Designing a minibinder against an Oxalobacteraceae restriction endonuclease

The target was a restriction endonuclease from Oxalobacteraceae, possibly a single domain of it.

Target sequence: MSLKKLRQLRRQAFEKQNHLCYYCKLPMWEQDQQQFARGQGVPARLVKYGRCTAEHLVARKDGGRDLPENIVAACLWCNASRHRGRQHCAPDPTAYKTRVSQLVGQGIWHPVIASKLARALT

Starting 70-residue binder: DDEDEEAYRARVKKQVKKARKWLRENKDSPDWKDVIYFLIVLLAELSGRDPDDAFKEAEKGFDPEALINQ

In silico complex, binder last:
Amino acid sequence: MSLKKLRQLRRQAFEKQNHLCYYCKLPMWEQDQQQFARGQGVPARLVKYGRCTAEHLVARKDGGRDLPENIVAACLWCNASRHRGRQHCAPDPTAYKTRVSQLVGQGIWHPVIASKLARALT
Amino acid sequence: DDEDEEAYRARVKKQVKKARKWLRENKDSPDWKDVIYFLIVLLAELSGRDPDDAFKEAEKGFDPEALINQ
């Protein structure tokens, strides 16, 4: 299976989602992190957490495939957090999305939420 | 954004305060550990540290209560 197909699926999801993370709804970047940092007011040490990644709703380890229905665009922070320390059982995507939305609303989820970018989400 | 570092730092400090409060009040949350990582990143930012270095230090068995109660 080619990385080219996975990048294409990620790009398609990124566009469908209007460049916003599937979970936290913060803007993401694909290629030009400096432009994103300047344009969104994100500090250089934190800009990596806004990188657009291909998120498997069902992880490959659990049998998830590289198909449009299984691939969403998620920022690095949300993707890494969902899979951190959970080798076999990432949280259910719908439940995770709900919990992330609640934590974002409380201002305690994404490190870039402390930036001017986070103020524009509402 | 390069405009107002003082205002940025004040926002980060406010978020640290919110995270500490939430962590004290939600010890049984399935998200508790992820909010700890959020707090670690914000504290690293206030100290001008690379968050990856802060994560490595935290993985050495830090006391999360010390982070929460500072």
């Amino acid at each position: 299976m080619s990385l080219k197909k996975l990048r294409q699926l990620r790009r398609q999801a990124f566009e469908k989602q209007n460049h916003l993370c599937y979970y936290c709804k913060l803007p993401m970047w694909e290629q030009d992190q400096q432009q994103f940092a300047r344009g969104q007011g994100v500090p250089a040490r934190l800009v990596k957490y806004g990188r657009c990644t291909a998120e498997h709703l069902v992880a490959r380890k659990d049998g998830g495939r590289d198909l449009p229905e299984n691939i969403v665009a998620a920022c690095l922070w949300c993707n890494a957090s969902r899979h951190r320390g959970r080798q076999h059982c990432a949280p259910d995507p719908t439940a995770y999305k709900t919990r992330v939305s609640q934590l974002v609303g409380q201002g305690i989820w994404h490190p870039v939420i402390a930036s001017k970018l986070a103020r524009a989400l509402t | 954004d390069d405009e107002d570092e003082e205002a940025y730092r004040a926002r980060v400090k406010k978020q640290v305060k919110k995270a500490r409060k939430w962590l004290r009040e939600n010890k049984d949350s399935p998200d508790w550990k992820d909010v700890i990582y959020f707090l670690i990143v914000l504290l690293a930012e206030l100290s001008g540290r690379d968050p990856d270095d802060a994560f490595k230090e935290a993985e050495k068995g830090f006391d999360p209560e010390a982070l929460i109660n500072q």

The binder's first helix lay along target residues including Leu103, Ile108 and Ala114. Its second helix placed Phe38 and Val41 against a largely nonpolar surface around the target's Trp77, Trp109 and Pro111. Binder residues Asp31, Asp34, Glu45 and Asp52 formed salt bridges with the target's Arg99, Arg84, Arg45 and Lys48, respectively.

All structures and outcomes here were computed, with each design judged at its predicted interface, and none was measured. Every trial mutated the best binder so far, called the reference, and was compared with it.

Trial 1. F38I changed the second-helix phenylalanine that rested on the target's Ile108, Trp109, His110 and Pro111. The mutation was predicted to be tolerated, with no clear gain, and was not kept. Isoleucine touched the target's Trp77 and Trp109 instead, suggesting that a smaller hydrophobic side chain could find alternative packing here.

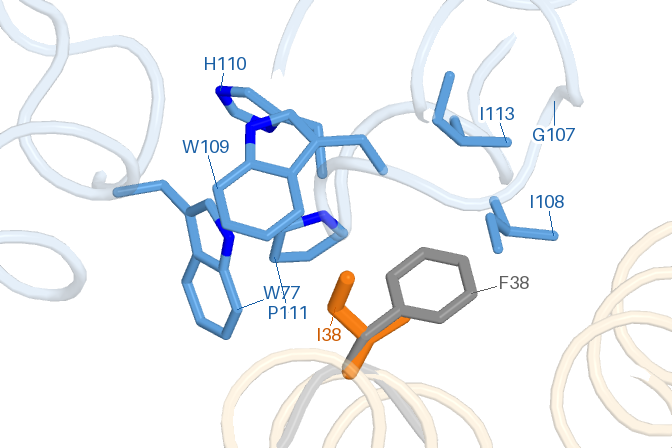
Close-up of F38I near the target's Trp77, Ile108, Trp109 and Pro111, with the old side chain gray, the new one orange and target residues blue. Dashes in these pictures mark polar contacts in a single prediction; the description keeps to bonds found in a majority of the models.

Trial 2. R11E, V35I and F38P came together. Arg11 had hydrogen-bonded to the target's Ala114 backbone, Val35 had touched Ile108, and Phe38 had covered the Ile108 to Pro111 stretch. The variant underperformed badly in silico and could not be placed reliably on the target. Proline lacks the backbone hydrogen-bond donor a helix needs, making it a plausible but unproven cause.

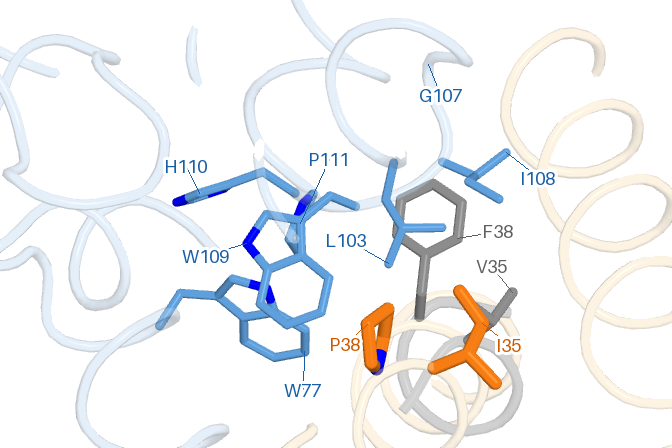
Close-up of F38P and V35I near the target's Leu103, Ile108, Trp109 and Pro111.

Trial 3. E3A, Q15N and D31P replaced a glutamate grazing the target's Lys116, a glutamine bonded to its Gly107 backbone, and the aspartate paired with its Arg99. By the model, this binder was far less likely to bind, and its position was uncertain. Losing the salt bridge may have mattered, but the mutations could not be separated.

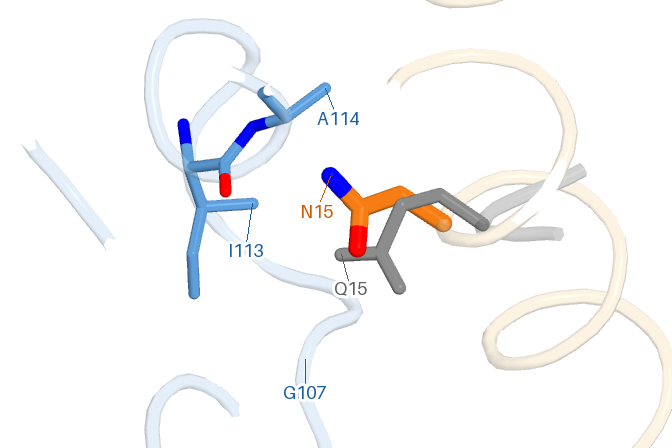
Close-up of Q15N near the target's Gly107, Ile113 and Ala114, with the variant laid onto the earlier design's pose.

Trial 4. D31Q altered the start of the second helix, where aspartate met the target's Arg99 and Leu103. The modelled interaction got stronger, and this became the reference. Glutamine exchanged the salt bridge for a hydrogen bond to Arg99 and also reached the target's Tyr96 and Trp109. Its extra length probably added enough packing to outweigh the lost charge.

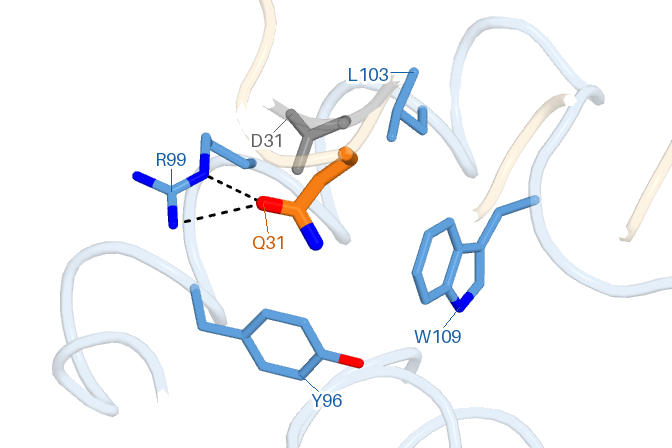
Close-up of D31Q with the target's Tyr96, Arg99, Leu103 and Trp109.

Trial 5. Q15N shortened the first-helix side chain that hydrogen-bonded to the target's Gly107 backbone. The predicted interaction was essentially unchanged, so the reference stayed. Asparagine only brushed that region, implying that the bond was dispensable and that D31P or E3A more likely explained trial 3.

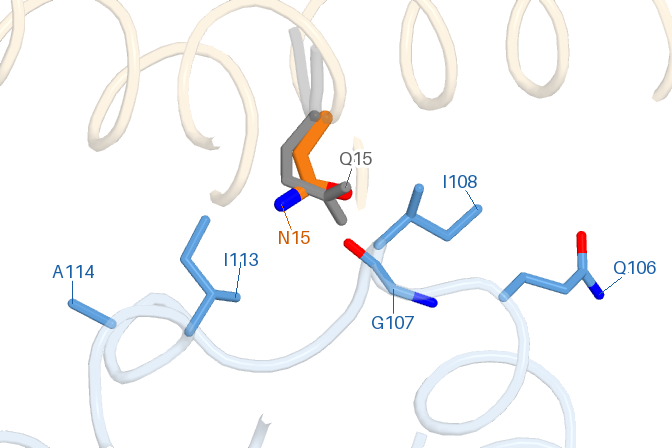
Close-up of Q15N beside the target's Gly107, Ile108 and Ile113.

Trial 6. Q31D, E45D and F55A changed the glutamine beside the target's Arg99, the glutamate paired with its Arg45, and a third-helix phenylalanine skimming its Tyr49 and Trp77. Together they were predicted to destabilize the complex. Asp45 kept the salt bridge, Ala55 made no lasting contact, and Asp31 no longer reached the target's Tyr96 or Trp109. Undoing trial 4 could account for the decline.

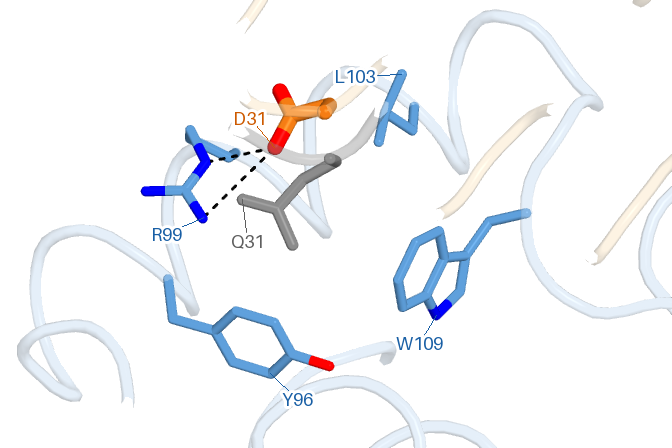
Close-up of Q31D with the target's Tyr96, Arg99, Leu103 and Trp109.

Trial 7. D50F replaced a loop aspartate at the fringe of the target's Arg45 and Lys48. It performed about equally in silico and was set aside. The ring lay against Arg45, but binder Val41 lost contact with the target's Tyr49, perhaps offsetting any gain.

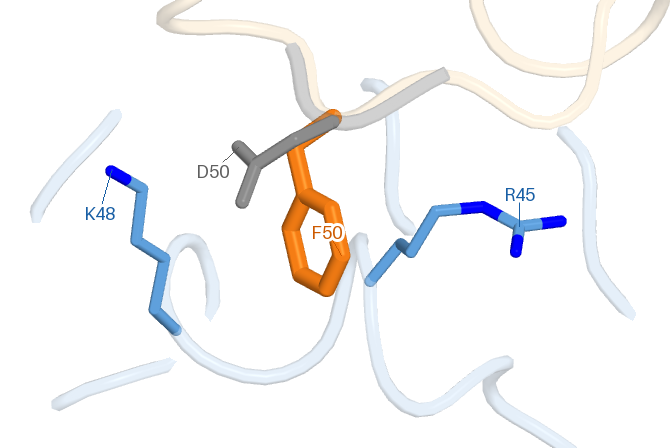
Close-up of D50F beside the target's Arg45 and Lys48.

Trial 8. K18M, Y37M and E45P altered a lysine grazing the target's Gln106 and Ile108, a tyrosine resting on its Arg84, and the glutamate bridging to its Arg45. The modelled interaction got weaker. Met18 gained packing on the target's Ile108 and Leu121, and Met37 still met Arg84, but Pro45 lost the salt bridge. That loss, or helix strain from proline, may have outweighed the new packing.

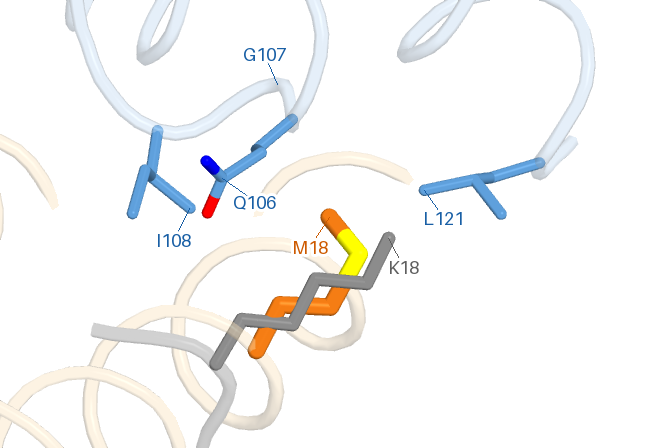
Close-up of K18M near the target's Gln106, Ile108 and Leu121.

Trial 9. Q15L, D34E and E45A changed the residues bonded to the target's Gly107, Arg84 and Arg45, respectively. The combination was predicted to be severely damaging, and no dependable bound arrangement emerged. Leucine and alanine cannot form side-chain hydrogen bonds, and glutamate may have been too long for its site, but no single cause could be identified.

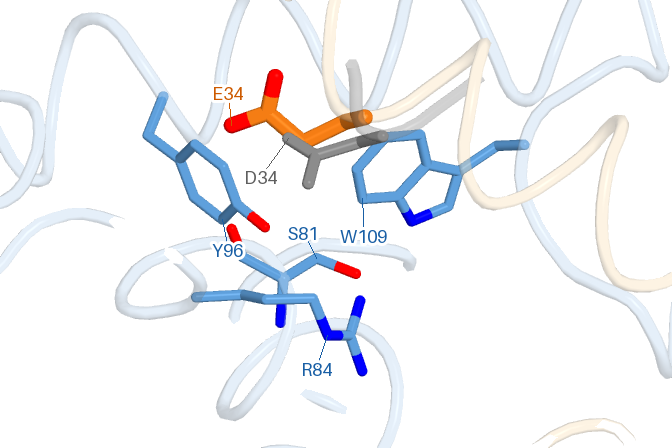
Close-up of D34E near the target's Ser81, Arg84 and Trp109.

Trial 10. Q31S, D34N and F38Y all fell in the second helix, where the old residues met the target's Arg99, Arg84 and Ile108 to Pro111 stretch, respectively. The set was predicted to be neutral and was not kept. Ser31 retained only its hydrogen bond to Arg99. Asn34 bonded to the target's Ser81 backbone, while Tyr38 preserved the ring packing and bonded to the Gly107 backbone. These gains may have balanced the lost packing and Arg84 salt bridge.

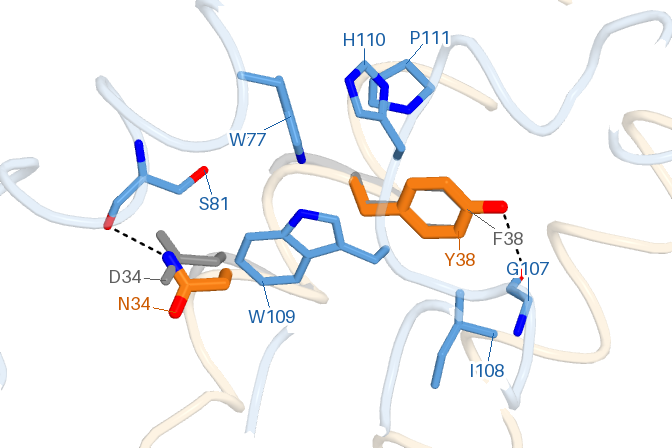
Close-up of F38Y and D34N with the target's Ser81, Gly107, Trp109 and Pro111.

Trial 11. Y8M, K18A and V35L replaced residues touching the target's Pro43, the edge of Ile108, and Leu103, respectively. By the model, the variant was less likely to bind. Met8 still met Pro43, and Leu35 extended to the target's Ile108 and Trp109, so the contacts did not explain the decline.

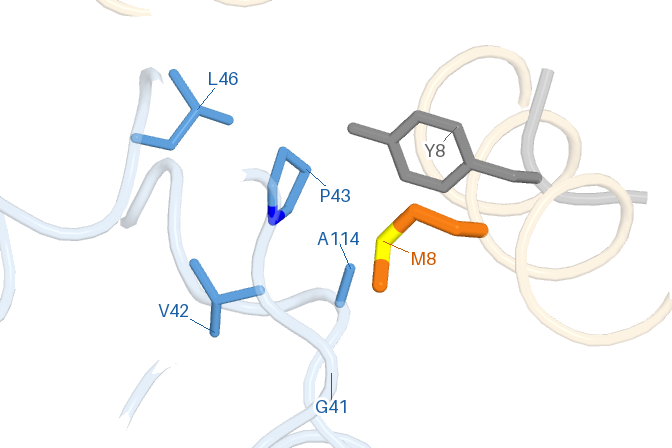
Close-up of Y8M near the target's Val42, Pro43 and Leu46.

Trial 12. Y8E, F38H and F55M exchanged aromatic residues that had lain on the target's Pro43, on Ile108 to Pro111, and loosely by Tyr49 and Trp77. The modelled interaction got much weaker. Glu8 stayed on Pro43 and Met55 packed more closely, but His38 lost Pro111. Putting polar side chains on nonpolar surfaces was a possible cause.

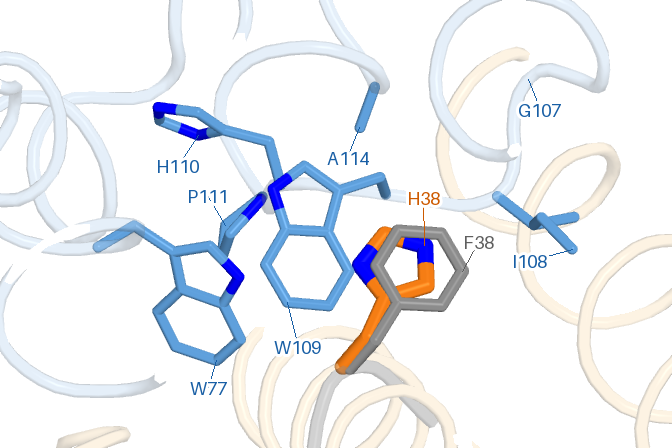
Close-up of F38H with the target's Ile108, Trp109, His110 and Pro111.

Trial 13. F38P alone replaced the ring covering the target's Ile108 to Pro111. It was predicted to destabilize the complex greatly. Proline touched the target's Trp77 and Trp109, and binder Gln31 lost its hydrogen bond to Arg99. Isoleucine had been tolerated with the same partners as proline, so helix distortion was a likelier explanation than losing the ring.

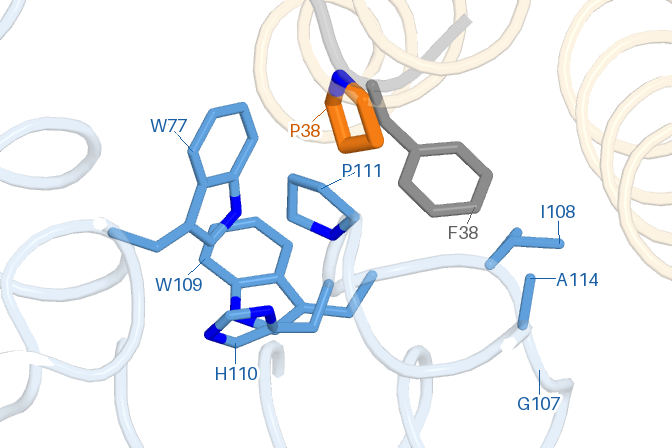
Close-up of F38P with the target's Trp77, Ile108, Trp109 and Pro111.

Trial 14. Q31D, F38M and E45A changed the residues meeting the target's Arg99, Ile108 to Pro111, and Arg45. This variant underperformed by a wide margin in silico. Met38 kept the ring's partners and added the target's Trp77, while binder Glu5 took over the salt bridge to Arg45. Reduced packing at position 31 probably contributed, but the contacts did not explain so large a drop.

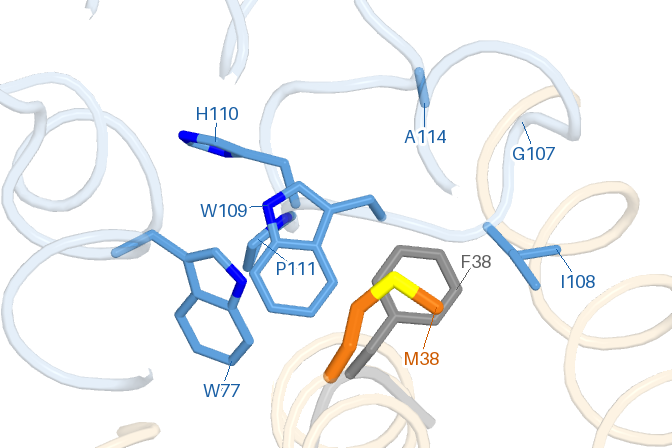
Close-up of F38M with the target's Trp77, Ile108, Trp109 and Pro111.

Trial 15. Q31D, D34N and Y37A replaced the glutamine bonded to the target's Arg99, the aspartate paired with its Arg84, and the tyrosine leaning on that same arginine. The combination was predicted to be advantageous and became the reference. Asp31 restored the Arg99 salt bridge, Asn34 hydrogen-bonded to the target's Arg84 and Ser81 backbone, and Ala37 touched its Trp77. Removing the bulky tyrosine may have let the helix settle better, although neither D34N nor Y37A was tested alone.

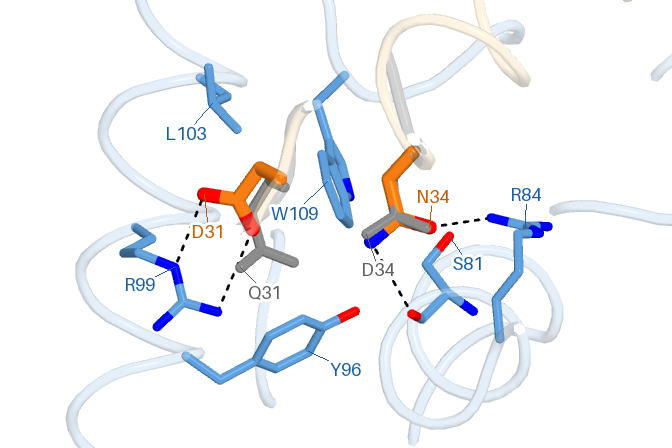
Close-up of D34N and Q31D with the target's Ser81, Arg84, Arg99 and Trp109.

Trial 16. W22L, D31W and N34Q altered the first-helix tryptophan on the target's Leu103 and Ile108, the aspartate paired with Arg99, and the asparagine bonded to Ser81 and Arg84. The modelled interaction weakened sharply. Leu22 lost Leu103, Trp31 reached the target's Pro91 and Tyr96 but gave up the salt bridge and Leu103, and Gln34 lost Arg84. These losses may have added up.

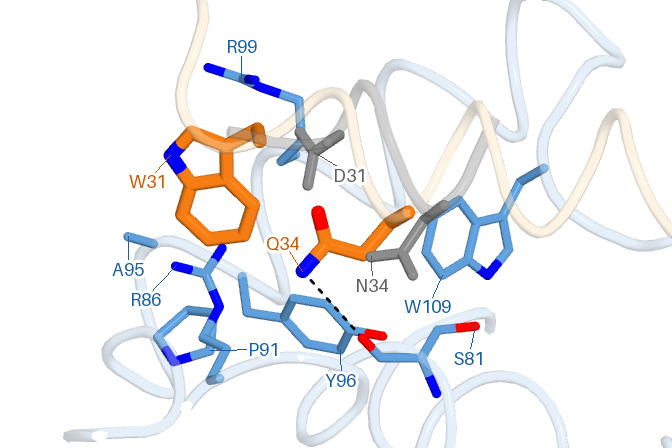
Close-up of N34Q and D31W with the target's Ser81, Pro91, Tyr96 and Arg99.

Trial 17. V41K replaced the second-helix valine nestled among the target's Tyr49, Trp77 and Pro111. It was predicted to be damaging and was not kept. Lysine retained those neighbors and hydrogen-bonded to Tyr49, but holding a charge in this nonpolar site probably cost more than the bond returned.

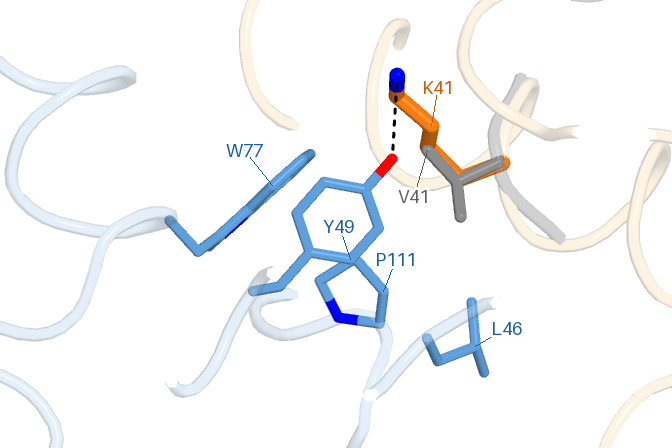
Close-up of V41K among the target's Tyr49, Trp77 and Pro111.

The best design came from trial 15. It outperformed the start in silico and had a confidently predicted interface. Because position 31 had reverted to aspartate, it differed from the start only by D34N and Y37A.

Final binder: DDEDEEAYRARVKKQVKKARKWLRENKDSPDWKNVIAFLIVLLAELSGRDPDDAFKEAEKGFDPEALINQ

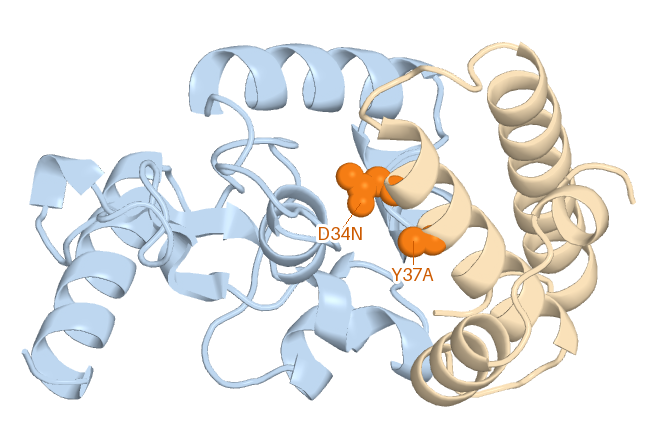
The whole final complex, with the target pale blue, the binder pale orange and side chains that differ from the start as orange spheres.

For this target, the predictions favored an intact second helix with nonpolar side chains facing Tyr49, Trp77 and Ile108 to Pro111. Binder position 38 accepted phenylalanine or isoleucine, and tyrosine in combination, while position 41 preferred valine to lysine. Position 31 suited a polar partner for the target's Arg99: glutamine beat aspartate in isolation, but aspartate served well alongside Asn34 and Ala37, the favored pair near the target's Ser81, Arg84 and Trp77. Binder Tyr8, Trp22 and Glu45 appeared worth keeping, though they were only changed alongside other mutations. Positions 15 and 50 each tolerated a substitution. The clearest things to avoid were proline at 38 and lysine at 41, and extra contacts alone did not ensure stronger predicted binding.